# Fitting a nanobody to a DUF4274 domain-containing protein

The nanobody covered a largely helical surface of its target, a DUF4274 domain-containing protein, where aromatic and aliphatic side chains lay among charged groups and adjoining loops. All structures were computer-generated, and effects on binding were predicted by scoring those interfaces, not measured.

Target sequence: MLYEDLEELLNEYNWDDGFETPKEILINPHCDLALALKIFYLADGFAYLEGLAEKSGLSEWKQFINSLYNNILDNKYKESGRHYEIPLTKVQKHKFRKKQIPEIFLTDL

Starting nanobody: QVQLQESGGGLVQAGGSLRLSCTTSGFTDPPYQISWFRQAPGEEREFVGAILSGGSFKDYADSVKGRFTISRDNAKNTFYLQMNSLKTEDTAVYYCAALLTLSRYMPRPEAFDYWGQGTQVTVSS

Predicted starting complex, target first:
């Protein structure tokens, strides 16, 4: 499946259908850092950075988002030159920097 | 102009199920948080549950966990509250509410920018 097909699938994905499709995309050889970050933020990664995993009633979400966070942090996804704008305001980015959130989640590609 | 409209309320027997809808219109960007609240006669509005803008993070009041589920249909700008195993204690007017402007989770009714008109749910024994 081509990268553009994966991106289109994600844009239309209904997260009520679970996490298996996003997991399959994340192990695809074409999944780069830009796509991994896109998946992270589409899956409410903002809530994870806010520390809301402790409040979650959705253990599957917590497992998915925590695993993706750590894989991104561990450089499991390579940059391929694709652009991605982090969907956070300047104020939100400043808040997260003060909370010592790693720059890989805060810096546009 | 921003509007929220609930529908799907009605009379249901205890143990039954009902699905409420919250149709949204007039938003330029998706709201940060959609929440359901309920209010029984003589009581304050009570948090029922919430869904964030991505649709993956959801939270529920302890009294409804395991019985109620929030979902969304982005193509229809509609949010749902599926209520299963209903109890007489679930009888209330149910409201959806939207939080637009602050990027943080808020379970309290005082923080919400926009409200629907409410829909009545009555659970009979």

Numbering is sequential along each chain and follows no antibody scheme. In the second of the nanobody's three binding loops (CDR2), residues 54 to 57 made backbone hydrogen bonds to target Asp44. CDR1 met target Phe46, and CDR3 met target Leu52. Each variant was built from and compared with the working design, the best obtained so far.

## Leu52→His + Ser53→Lys + Lys58→Val

This CDR2 variant was far inferior by the score. Binder Leu52 and Ser53 had only grazed target Asp44, whereas Lys58 had formed a salt bridge with target Asp16. Valine cannot supply that charge, but the variant had no reliable pose, and no single substitution could be blamed.

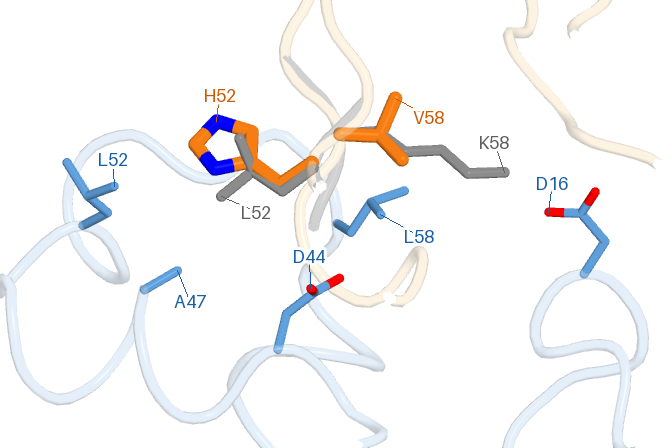
Lys58→Val and Leu52→His laid onto the earlier pose, with old side chains gray, new ones orange and target residues, including Asp16 and Asp44, blue. Each close-up shows one of several predicted models, with close polar atoms joined by dashes; the description keeps to bonds found in a majority of the models.

## Leu52→Gly + Gly54→Leu + Ser56→Asp

The score rated this combination far inferior. Binder Gly54 and Ser56 had both hydrogen-bonded to target Asp44. The new placement was uncertain, but leucine may have crowded the loop, and aspartate may have repelled the target's carboxylate.

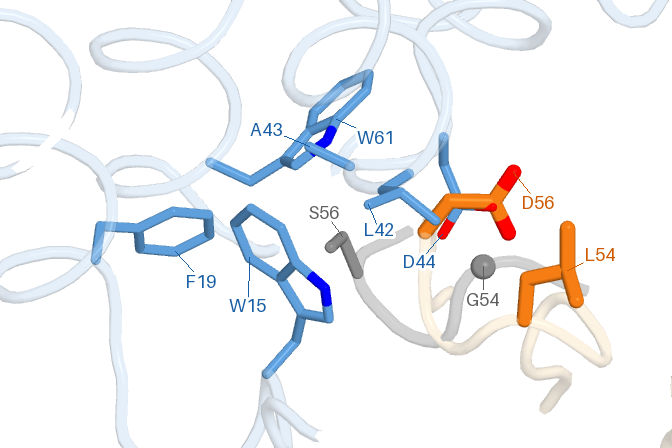
Ser56→Asp and Gly54→Leu on the earlier pose, near target Trp15, Ala43 and Asp44.

## Lys58→Asn

Alone, this substitution was far inferior by the score. Binder Lys58 had paired with target Asp16 and lain against target Leu58. Shorter, neutral asparagine probably replaced neither interaction, although no dependable pose emerged to confirm this.

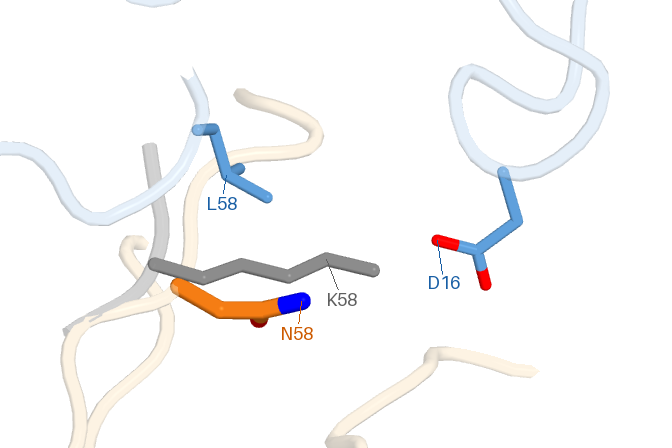
Lys58→Asn on the earlier pose, beside target Asp16 and Leu58.

## Gly55→Lys

Lysine here produced a far inferior score. Binder Gly55 had bonded through its backbone to target Asp44, whereas the variant could not be placed with confidence. Glycine permits tight turns and close approach, either of which a long side chain could obstruct.

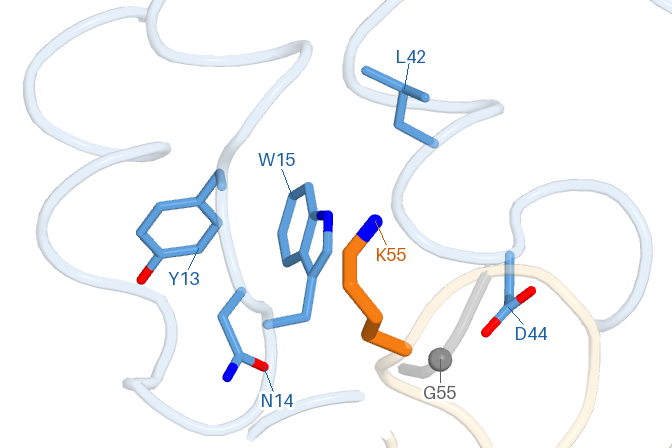
Gly55→Lys superimposed on the earlier pose, with target Tyr13, Trp15 and Asp44.

## Tyr105→Leu

This CDR3 variant was inferior by the score. Binder Tyr105 had rested against target Leu52. The replacement's contacts were uncertain, but the result suggested that hydrophobicity alone could not stand in for tyrosine's broad ring.

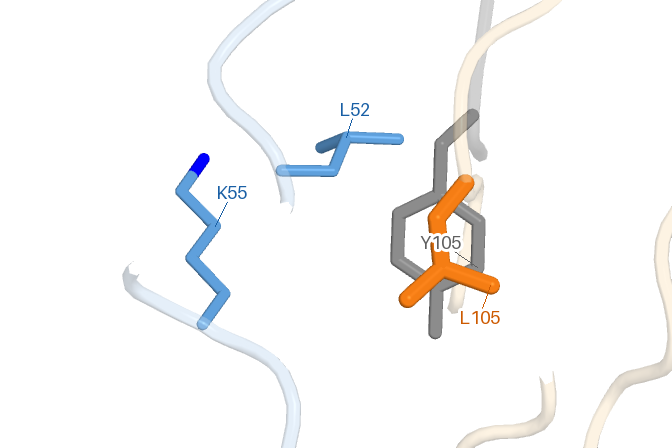
Tyr105→Leu beside target Leu52 and Lys55.

## Phe57→Ser

By the score, serine was inferior to phenylalanine. Binder Phe57 had nestled among target Asp44, Ala47, Leu52, Ser56 and Trp61. A small polar group would probably leave this largely nonpolar site unfilled, though the variant's pose was unresolved.

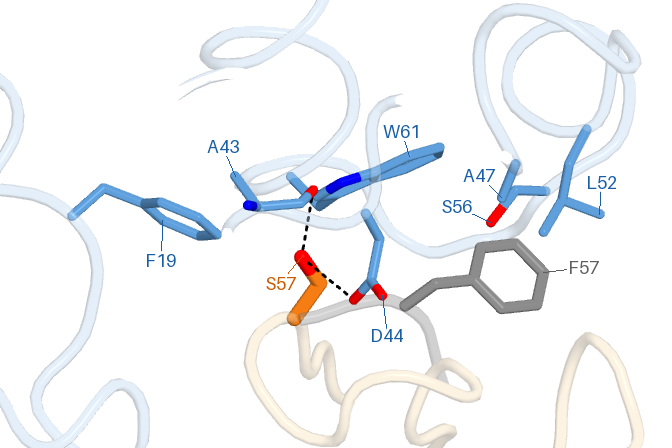
Phe57→Ser among target Asp44, Ala47, Leu52 and Trp61.

## Gly54→His + Lys58→Arg + Tyr105→Val

Together these substitutions were inferior by the score. The original residues had engaged target Asp44, Asp16 and Leu52, respectively. Arginine preserved the positive charge, while histidine added bulk and valine removed a ring; without a trustworthy pose or matching single variants, their effects were inseparable.

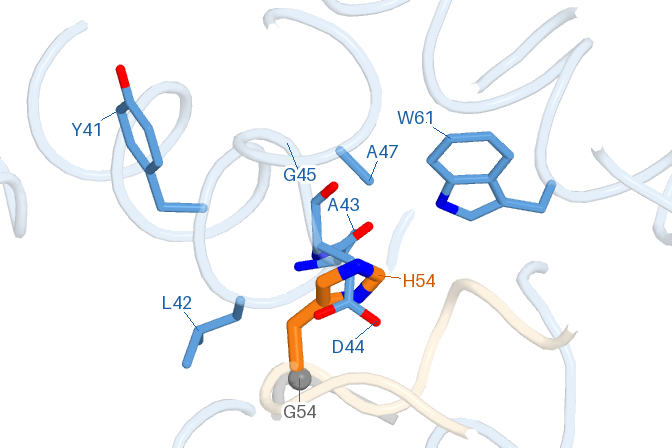
Gly54→His on the earlier pose, near target Leu42, Ala43 and Asp44.

## Phe57→Ile

Isoleucine gave an inferior score and no settled pose. Although hydrophobic, its branched chain probably could not span target Leu52 and Trp61 as the ring had. Taken with the serine result, this suggested that size and shape mattered here.

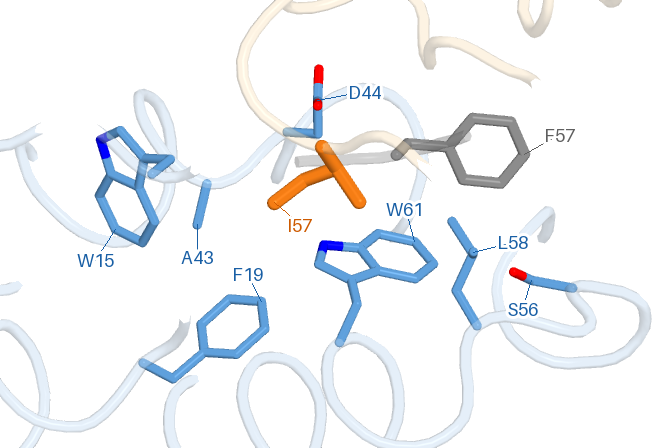
Phe57→Ile near target Phe19, Asp44 and Trp61.

## Ser56→Ala

This variant was far superior by the score and became the working design. Binder Ser56 had packed against target Ala43 and Asp44. Alanine kept the backbone bond to Asp44 and sat against target Trp15, Phe19 and Ala43, suggesting that a methyl group suited this nonpolar pocket better than a hydroxyl, which is costly to bury. Elsewhere, framework Arg72 gained a backbone hydrogen bond with target Asn14, while binder Phe57 lost contact with target Ser56.

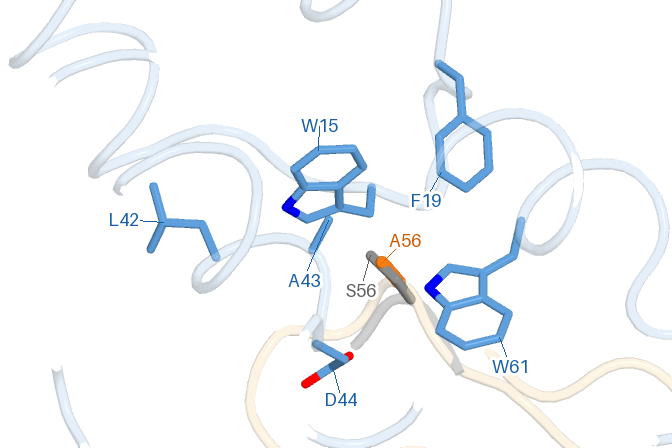
Ser56→Ala with target Trp15, Phe19, Ala43 and Asp44.

## Ser53→Val + Ala56→Gly + Phe57→Tyr

Against the new working design, this variant's score was far inferior. Glycine removed the methyl group facing target Trp15 and Phe19, tyrosine added a hydroxyl to the ring that had met target Trp61, and valine added branching near target Asp44. Any could have contributed, and the new contacts were uncertain.

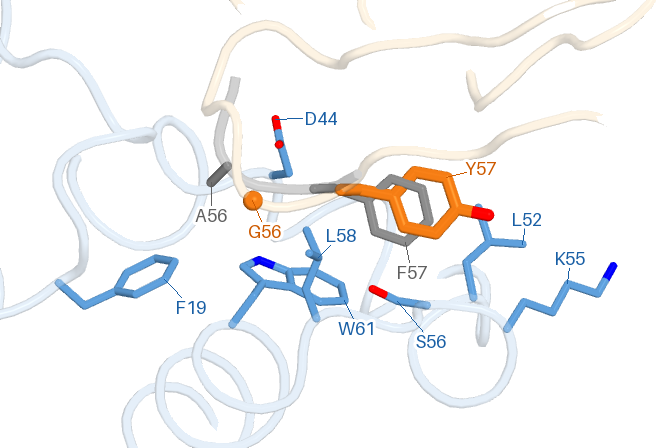
Phe57→Tyr and Ala56→Gly near target Phe19, Asp44, Leu52 and Trp61.

## Pro31→Phe + Gln33→Val + Met106→Glu

The combination proved superior by the score, and all three substitutions were carried forward. None of the old residues had touched the target consistently. In CDR1, Phe31 now packed against target Phe46 and Val33 brushed target Leu52; in CDR3, Glu106 formed a salt bridge with target Lys55.

The pose shifted, and the losses included binder Asp59's salt bridge to that lysine and binder Gly54's bond to target Asp44. Added aromatic packing may have helped, but the gain belonged to the set.

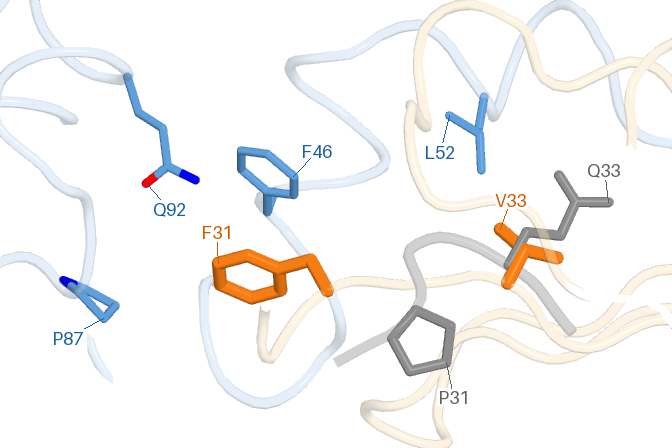
Pro31→Phe and Gln33→Val near target Phe46 and Leu52, with the old binder laid onto the new pose.

## Asp59→Ile

The score judged this CDR2 substitution inferior. Binder Asp59 had touched target Ser56 and hydrogen-bonded to the backbone of target Gly57. Isoleucine instead leaned on target Lys55, whose salt bridge with binder Glu106 disappeared. Losing the polar contacts apparently outweighed gains elsewhere, including binder Phe31's packing against target Pro87 and Leu88.

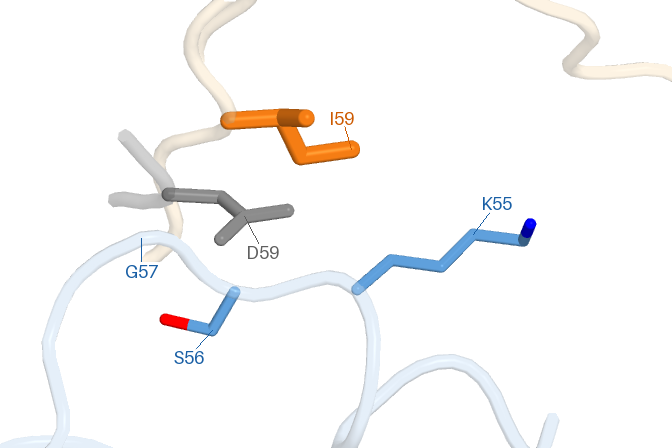
Asp59→Ile beside target Lys55, Ser56 and Gly57.

## Phe31→Leu + Leu52→His + Lys58→His

This variant was far inferior by the score and lacked a convincing pose. It replaced the ring against target Phe46, the leucine against target Asp44 and the lysine paired with target Asp16. Histidine, mostly uncharged at neutral pH, would be a poor salt-bridge partner, though that effect was not isolated.

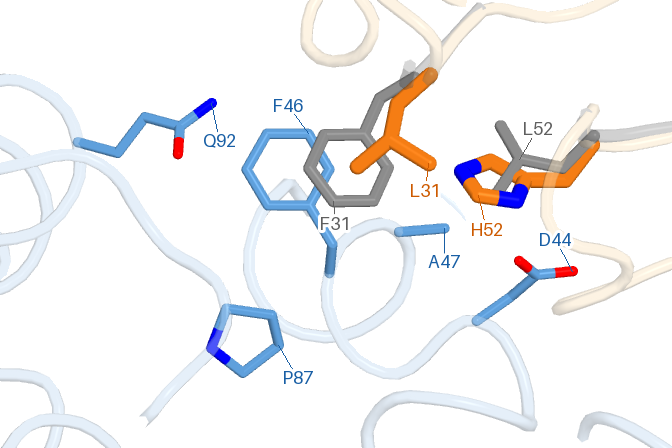
Phe31→Leu and Leu52→His on the earlier pose, with target Asp44, Phe46 and Ala47.

## Leu52→Gly

Glycine was superior by the score and entered the working design. Binder Leu52 had pressed against target Asp44, which glycine scarcely reached. Binder Gly54 regained its bond to Asp44, binder Asp29 hydrogen-bonded to target Gln92, and binder Phe31 reached target Leu88. Removing bulk may have let the loops settle, despite losses that included binder Glu106's salt bridge. The same substitution had appeared in a far inferior combination, illustrating how accompanying changes and background can obscure an effect.

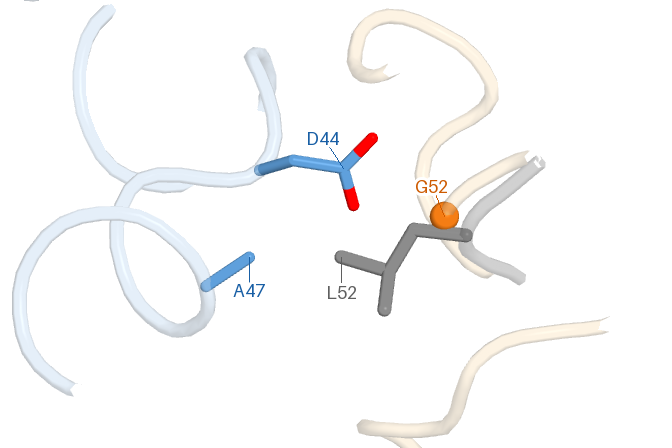
Leu52→Gly beside target Asp44 and Ala47.

## Phe31→Met

Methionine made the design far inferior by the score. Binder Phe31 had contacted target Phe46, Leu88 and Gln92, but its flexible replacement held no lasting contact. Hydrogen bonds from binder Asp29 to target Gln92 and binder Asp59 to target Gly57 also vanished, suggesting that the ring steadied the wider interface.

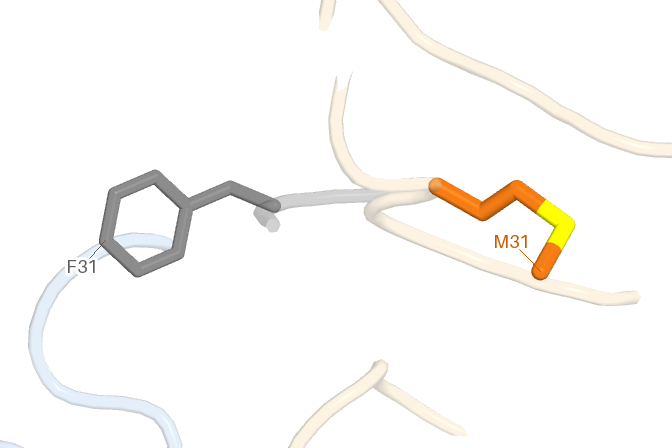
Phe31→Met, with the old binder laid onto the new pose and no target residue near enough to draw.

## Ser53→Lys + Ala56→Phe + Asp59→Thr

By the score, this set was far inferior. Lys53 made a backbone bond to target Asp44, which serine had only skimmed. Phe56 kept alanine's partners and added target Trp61, while Thr59 bonded to the target backbone at Lys55 instead of Gly57.

However, the pose moved. Binder Tyr32 took over target Phe46 and Leu88 from Phe31, and binder Asp29 lost target Gln92. Extra bulk in CDR2 may have gained local contacts at the expense of CDR1's fit.

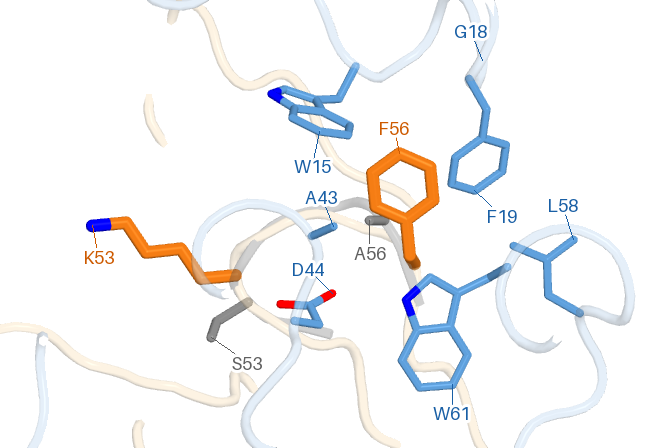
Ala56→Phe and Ser53→Lys with target Trp15, Phe19, Asp44 and Trp61.

## The resulting design

The best design carried Pro31→Phe + Gln33→Val + Leu52→Gly + Ser56→Ala + Met106→Glu. It was far superior to the start by the score, and its interface was predicted with confidence.

Final sequence: QVQLQESGGGLVQAGGSLRLSCTTSGFTDPFYVISWFRQAPGEEREFVGAIGSGGAFKDYADSVKGRFTISRDNAKNTFYLQMNSLKTEDTAVYYCAALLTLSRYEPRPEAFDYWGQGTQVTVSS

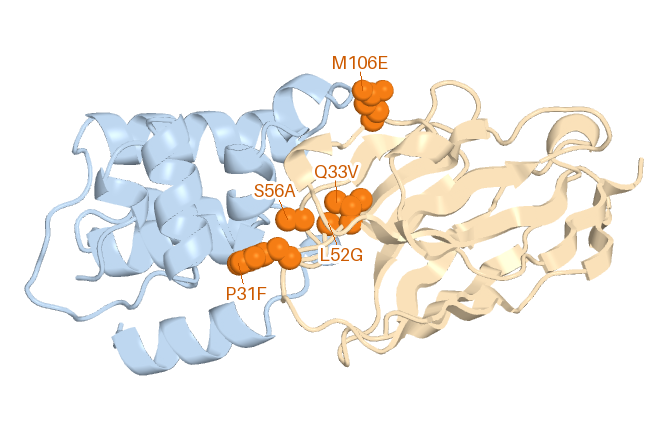
The final complex, with the target pale blue, the binder pale orange and side chains differing from the start as orange spheres.

The predictions favored a compact CDR2 that offered its backbone to target Asp44, with glycine at binder positions 52, 54 and 55. They favored small, nonpolar Ala56 against target Trp15 and Phe19, aromatic Phe57 against target Leu52 and Trp61, positive Lys58 opposite target Asp16, and hydrogen-bonding Asp59 beside target Gly57. In the other loops, the preferred rings were Phe31 on target Phe46 and Leu88, and Tyr105 on target Leu52 and Lys55. Binder Leu102, never varied, added packing against target Phe46, Ala47, Glu50 and Leu52.

For predicted binding, the changes to avoid were crowding the small CDR2 positions, removing the charge at 58, making 59 hydrophobic, and replacing the rings at 31, 57 or 105 with nonaromatic side chains.